The target is a DUF1579 domain-containing protein from a Verrucomicrobiota bacterium.

Target sequence: MARLAKVFTGDWNTVEIVQHGKPVPDGSGRHGTVHVRLTGGGTALVSEGHSVGTVGGELQWLITIWWDSGAKCYRFLTCFRTPTDAGCELRGTAHWAGDTFVNDYEEVTNGKRTKAQDLWTDITPNSHTLTESRGIGNGVMKPYVISHSTRQ

Starting nanobody, numbered sequentially along the chain: QVQLVETGGGLVQPGGSLRLSCAASGFTFSSTNMGWARQVPGKGLEWVSYIKSSGSTYYQDSVKGRFTISRDNAKSTVYLQMNSLKPEDTAVYYCATDYDRKVLFGKDSSWGQGTQVTVSS

All structures and binding outcomes here are computed rather than measured.

Q: Would Y58F, R101H and K107E hurt the nanobody's grip on the target?

A: Yes, predicted binding weakens. In the starting design, CDR2's Tyr58 rests on target Pro83 and Thr84. In CDR3, Arg101 forms salt bridges with target Asp85 and Glu89, as Lys107 does with target Glu107. The swaps remove a hydroxyl and both positive charges, but without a reliable pose the cause is unclear. The starting design remains the template, our running best.

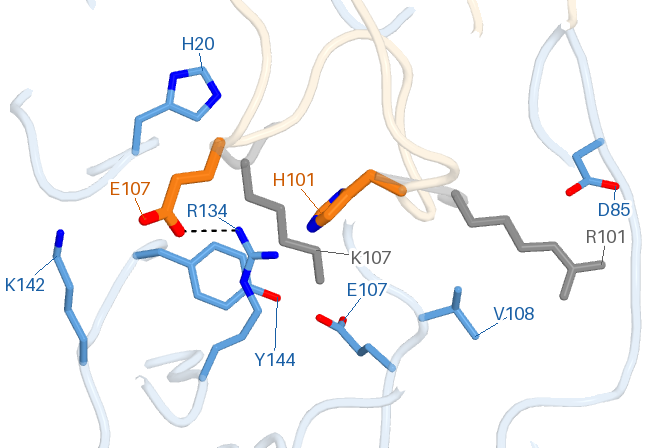
R101H and K107E near target Asp85, Glu107 and Arg134, with old side chains gray, new ones orange and target residues blue. Here and below, any dashes link polar atoms that lie close in one sampled model; only those that persist from model to model count as bonds in the text.

Q: How do V103A, F105L and K107Y compare with the template?

A: They probably underperform it badly. In the template's CDR3, Val103 leans on target Arg30 and Gly56, and Phe105 on target Val55. Smaller side chains may leave gaps there, while tyrosine cannot replace Lys107's salt bridge.

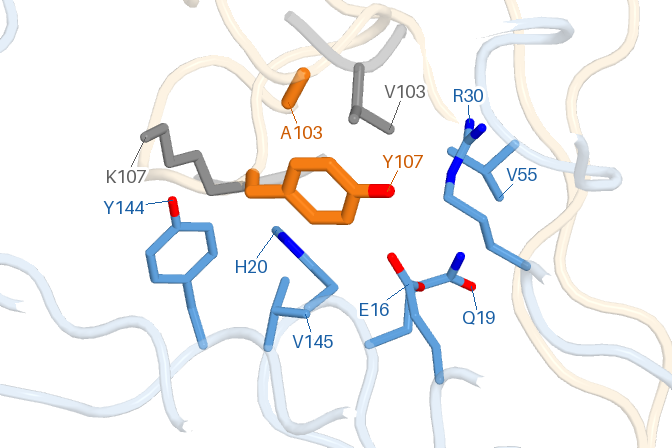
K107Y and V103A near target Arg30, Val55 and Tyr144.

Q: With Y99K, D100S and L104P, would the binder hold on more firmly?

A: No, it is predicted to hold far less firmly. CDR3's Tyr99 hydrogen-bonds through its backbone to target Thr109, which Asp100 only grazes. Binder Leu104 pairs backbone to backbone with target Gly56. Proline restricts the backbone and lacks an amide hydrogen, so it could disturb that pairing.

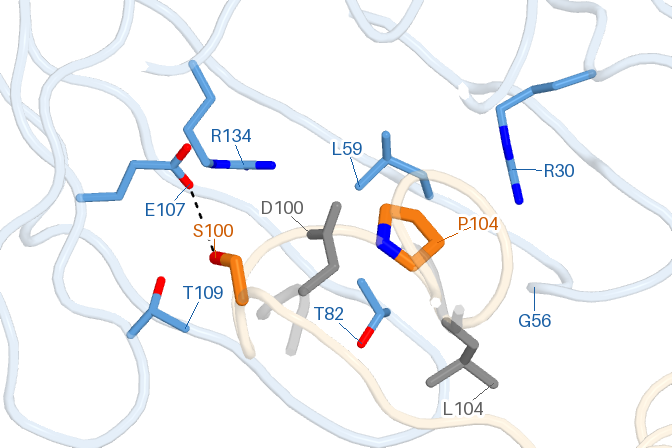
L104P and D100S near target Gly56 and Thr109.

Q: So if I introduce S31R, N33S and Y58K, does binding go down?

A: Yes, predicted binding drops sharply. In CDR1, Ser31 only brushes target Asn110, and Asn33 has no lasting contact. Losing binder Tyr58's ring against target Pro83 and Thr84 is a plausible cost, though the CDR1 swaps could act indirectly.

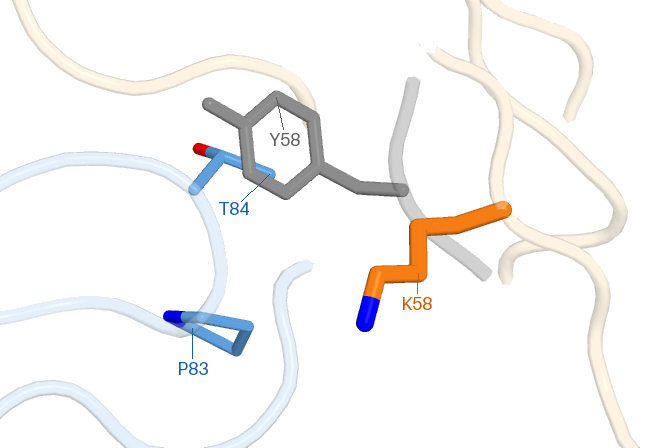
Y58K beside target Pro83 and Thr84.

Q: Would R101K, K107D and D108R loosen the binder's grip?

A: Yes, the modelled grip is much weaker. The template's Lys107 pairs with target Glu107, and its Asp108 with target Arg134. Reversing these CDR3 charges could turn attraction into repulsion, and lysine at 101 may not reproduce arginine's spread of hydrogen bonds.

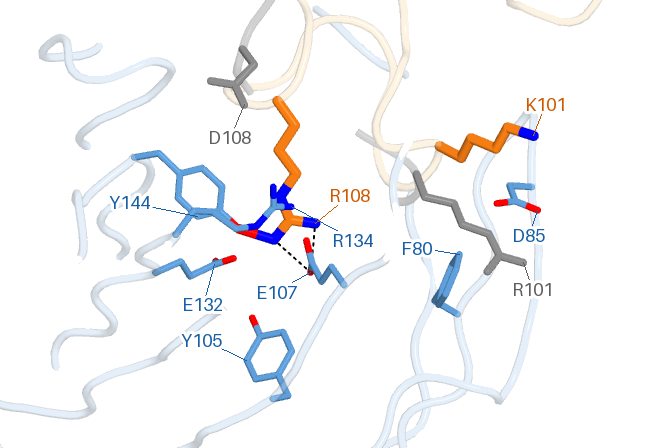
R101K and D108R near target Asp85, Glu107 and Arg134.

Q: How does a variant with Y99K, V103T and K107E measure up?

A: It probably falls far short of the template. Threonine adds polarity where binder Val103 meets target Arg30 and Gly56. The other swaps remove an aromatic ring near target Thr109 and the salt bridge to target Glu107. Their effects cannot be separated.

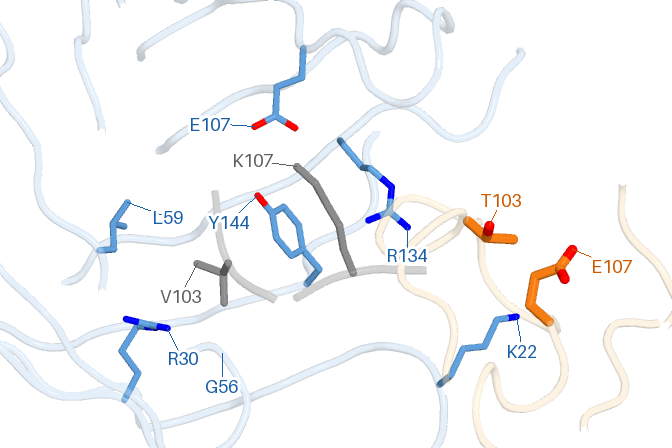
K107E and V103T overlaid on the template's pose, near target Arg30, Gly56 and Glu107.

Q: Would L104K, S109W and S110Y give a firmer hold?

A: No, the expected hold is far looser. Binder Leu104 nestles against target Gly56 and Thr84, where a charged lysine may fit poorly. Ser109 and Ser110 make no stable target contact, but bulky rings there might reshape CDR3.

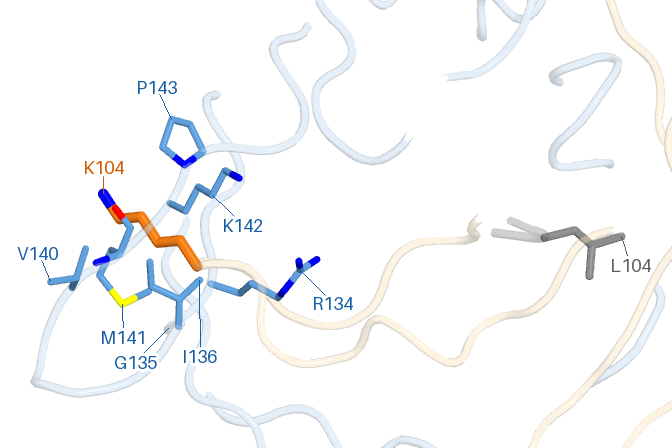
L104K overlaid on the template's pose, with target Arg134, Ile136 and Lys142.

Q: If I make Y58F, Y99N and D108N, does binding fall?

A: Yes, computed binding falls steeply. Asparagine keeps the shape of binder Asp108 but loses the charge that attracts target Arg134. That may matter, although the swaps beside target Thr84 and Thr109 could contribute too.

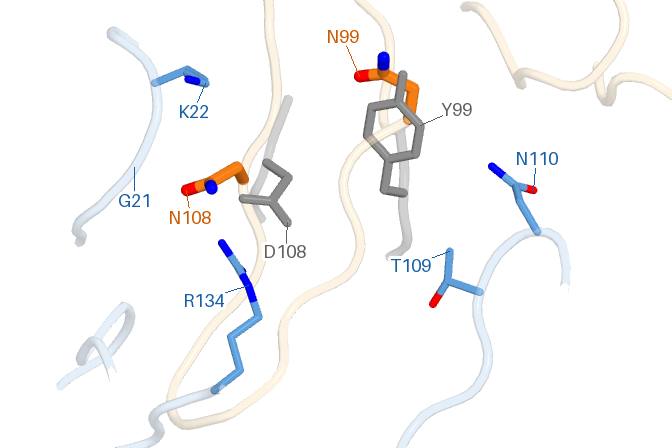
D108N and Y99N overlaid on the template's pose, near target Thr109, Asn110 and Arg134.

Q: Would Y58N, Y99L and S110Y hurt the grip?

A: Yes, predicted binding weakens greatly. Asparagine offers less surface than binder Tyr58 for covering target Pro83 and Thr84. Tyr99's bond to target Thr109 uses its backbone and Ser110 has no steady partner, so the contacts say little about those swaps.

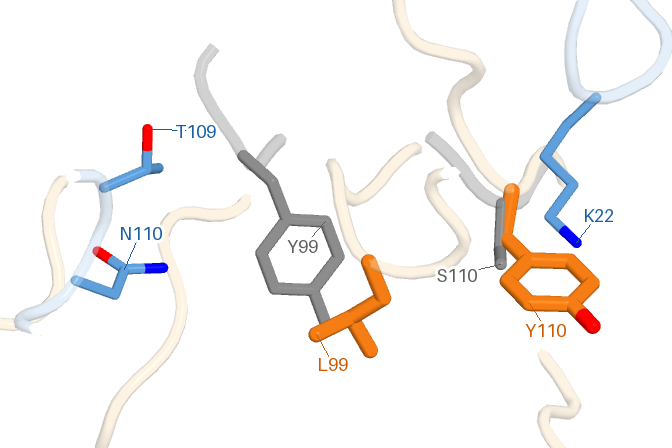
Y99L and S110Y overlaid on the template's pose, with target Lys22, Thr109 and Asn110.

Q: How do K52R, K107L and S109A fare against the template?

A: They probably do much worse. CDR2's Lys52 hydrogen-bonds to the backbone of target Thr84, a geometry that bulkier arginine may miss. Leucine at binder position 107 gives up the salt bridge to target Glu107, while Ser109 has no regular contact to lose.

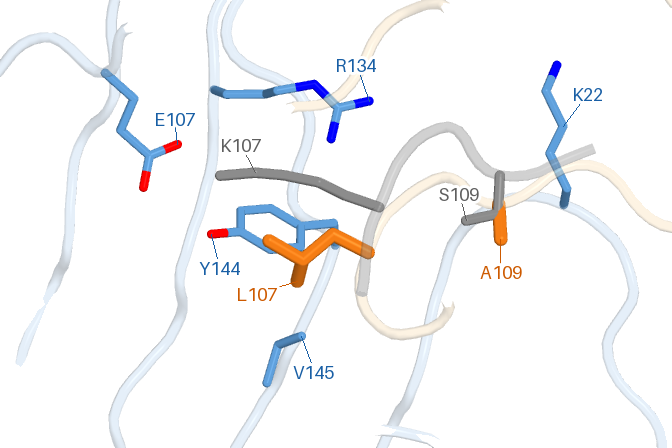
K107L and S109A overlaid on the template's pose, with target Glu107, Arg134 and Tyr144.

Q: With S31H, S109Q and S110D, would the nanobody hold more tightly?

A: No, far less tightly, by prediction. These CDR1 and CDR3 serines hardly engage the target, so their contacts do not explain the loss.

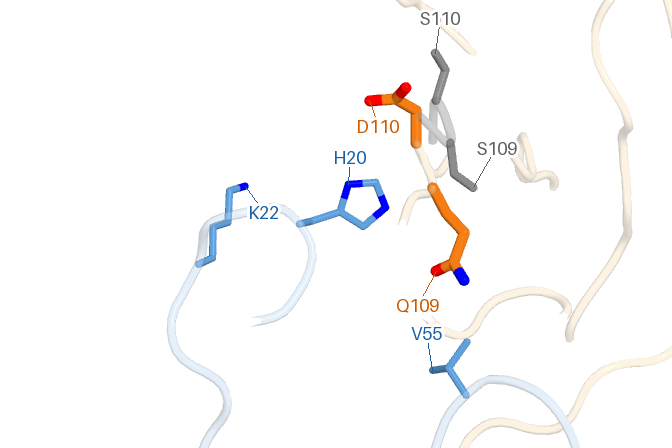
S109Q and S110D near target His20, Lys22 and Val55.

Q: So if I introduce Y50F, L104N and S109D, does binding drop?

A: Yes, modelled binding drops a long way. CDR2's Tyr50 and CDR3's Leu104 both touch target Thr84. Polar asparagine may suit that patch less well than leucine, though the lost hydroxyl at 50 and new charge at 109 are also candidates.

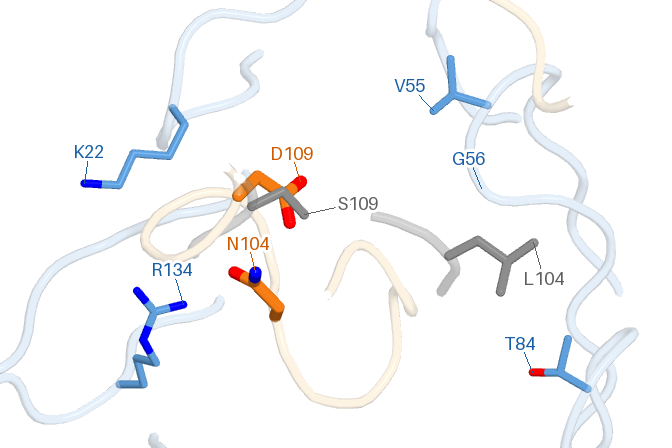
L104N and S109D overlaid on the template's pose, near target Lys22, Gly56 and Thr84.

Q: Would Y50I, R101H and K107E weaken the grip?

A: No, predicted binding improves, and this variant becomes the template. Binder Ile50 keeps the contact with target Thr84, and Leu104 now also reaches target Pro83. His101 merely skims target Thr82, and the binder's new Glu107 lies against target Tyr144, so the old salt bridges at these positions appear dispensable. The first round pairs the same CDR3 swaps with Y58F and loses. The difference therefore lies in CDR2, perhaps because compact isoleucine lets the loops settle better around target Pro83 and Thr84.

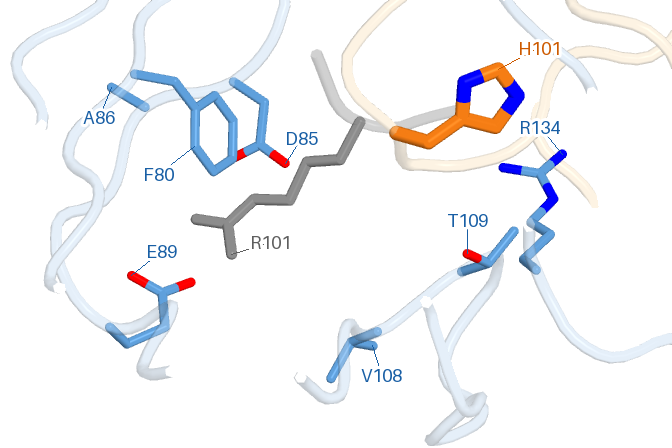
R101H with target Phe80, Asp85, Glu89 and Arg134.

Q: How do K102Y, F105Y and S109T compare with this template?

A: They probably underperform it by a wide margin. CDR3's Lys102 lies along target Phe80 and hydrogen-bonds to target Tyr105, where a rigid ring may not substitute for a flexible amine. F105Y also adds a hydroxyl near the target's nonpolar Val55.

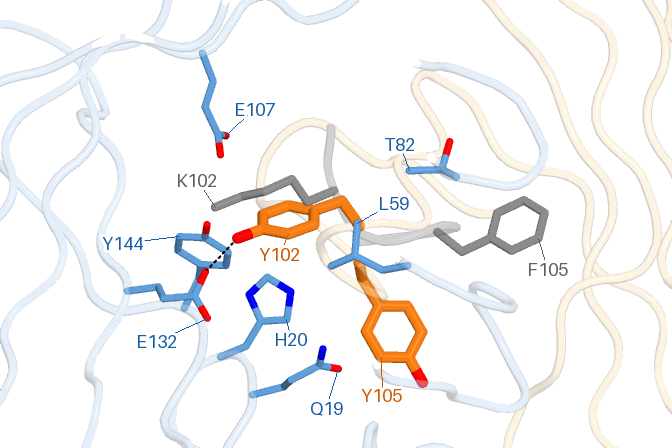
K102Y and F105Y near target His20, Leu59 and Glu132.

Q: Would V103I, E107L and D108Y make the hold firmer?

A: No, the computed hold is much weaker, and the template stays. Tyrosine cannot keep binder Asp108's salt bridge to target Arg134, and leucine removes another negative charge, beside target Tyr144. Those losses may matter more than enlarging Val103, which here only grazes target Arg30 and Gly56.

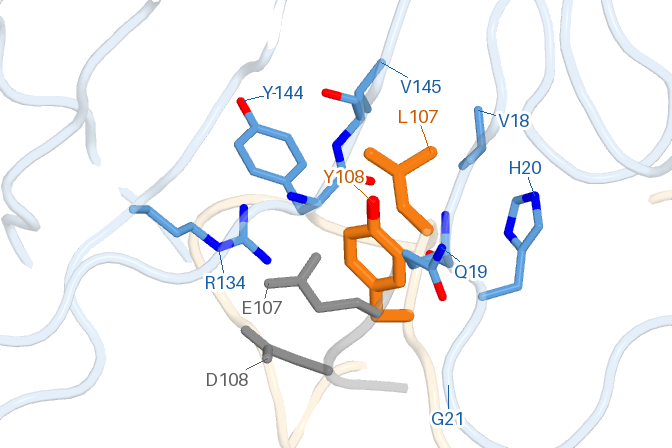
E107L and D108Y overlaid on the template's pose, near target Gln19, Arg134 and Tyr144.

Q: If I introduce S53Y, Y58F and Y99Q, does binding go down?

A: No, predicted binding goes up, and all three swaps join the template. In CDR2, Tyr53 brushes target Gly111 where serine had no steady partner, and Phe58 still rests on target Thr84. CDR3's Gln99 trades tyrosine's packing against target Asn110 for light touches on target Thr109, Asn110 and Arg134. Binder Asp108 gains a salt bridge to target Lys142, so the benefit may be indirect, and no single swap can claim it.

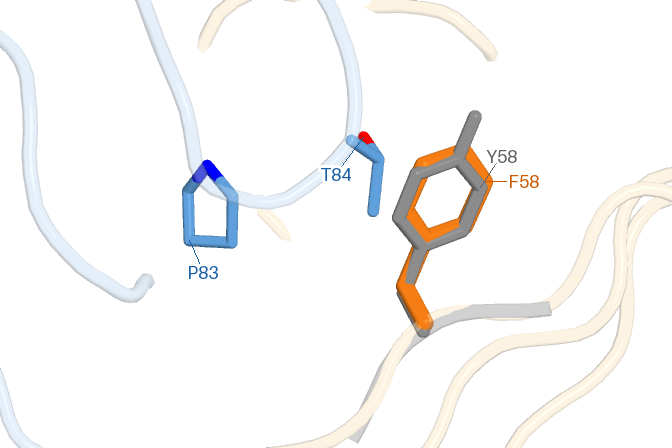
Y58F beside target Pro83 and Thr84.

The best design overall carries Y50I, S53Y, Y58F, Y99Q, R101H and K107E. It is predicted to bind far better than the start, with moderate confidence in its interface.

Final sequence: QVQLVETGGGLVQPGGSLRLSCAASGFTFSSTNMGWARQVPGKGLEWVSIIKYSGSTFYQDSVKGRFTISRDNAKSTVYLQMNSLKPEDTAVYYCATDQDHKVLFGEDSSWGQGTQVTVSS

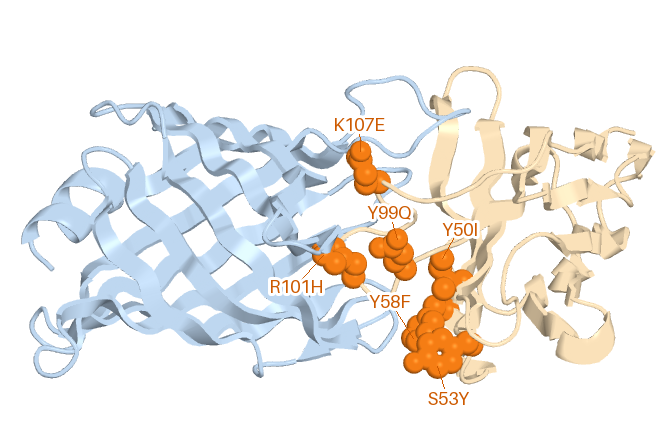
The final complex, with the target pale blue, the binder pale orange and side chains that differ from the start as orange spheres.

The predictions favor a binder that combines backbone hydrogen bonds with nonpolar packing along the target loop from Thr54 to Gly57. Framework Leu45 and Trp47 and CDR3's Leu104 and Phe105 supply this, while framework Trp111 covers target Lys22 to Val24. Around target Thr84, the favored CDR2 has a compact hydrophobe at 50, lysine at 52 and an aromatic ring at 58.

In CDR3, they favor acids at 107 and 108 facing target Lys142, with lysine at 102 reaching target Glu132. Histidine at 101 meets target Arg134 and Tyr144, and valine at 103 fits against target Val18 and Arg30.

They disfavor combinations that put proline or polar side chains at binder position 104, remove the acid at 108 or the ring at 58, or replace the serines at 109 and 110. Every round changes several residues, and none of the losing variants has a reliable pose, so these position-by-position lessons remain inferences.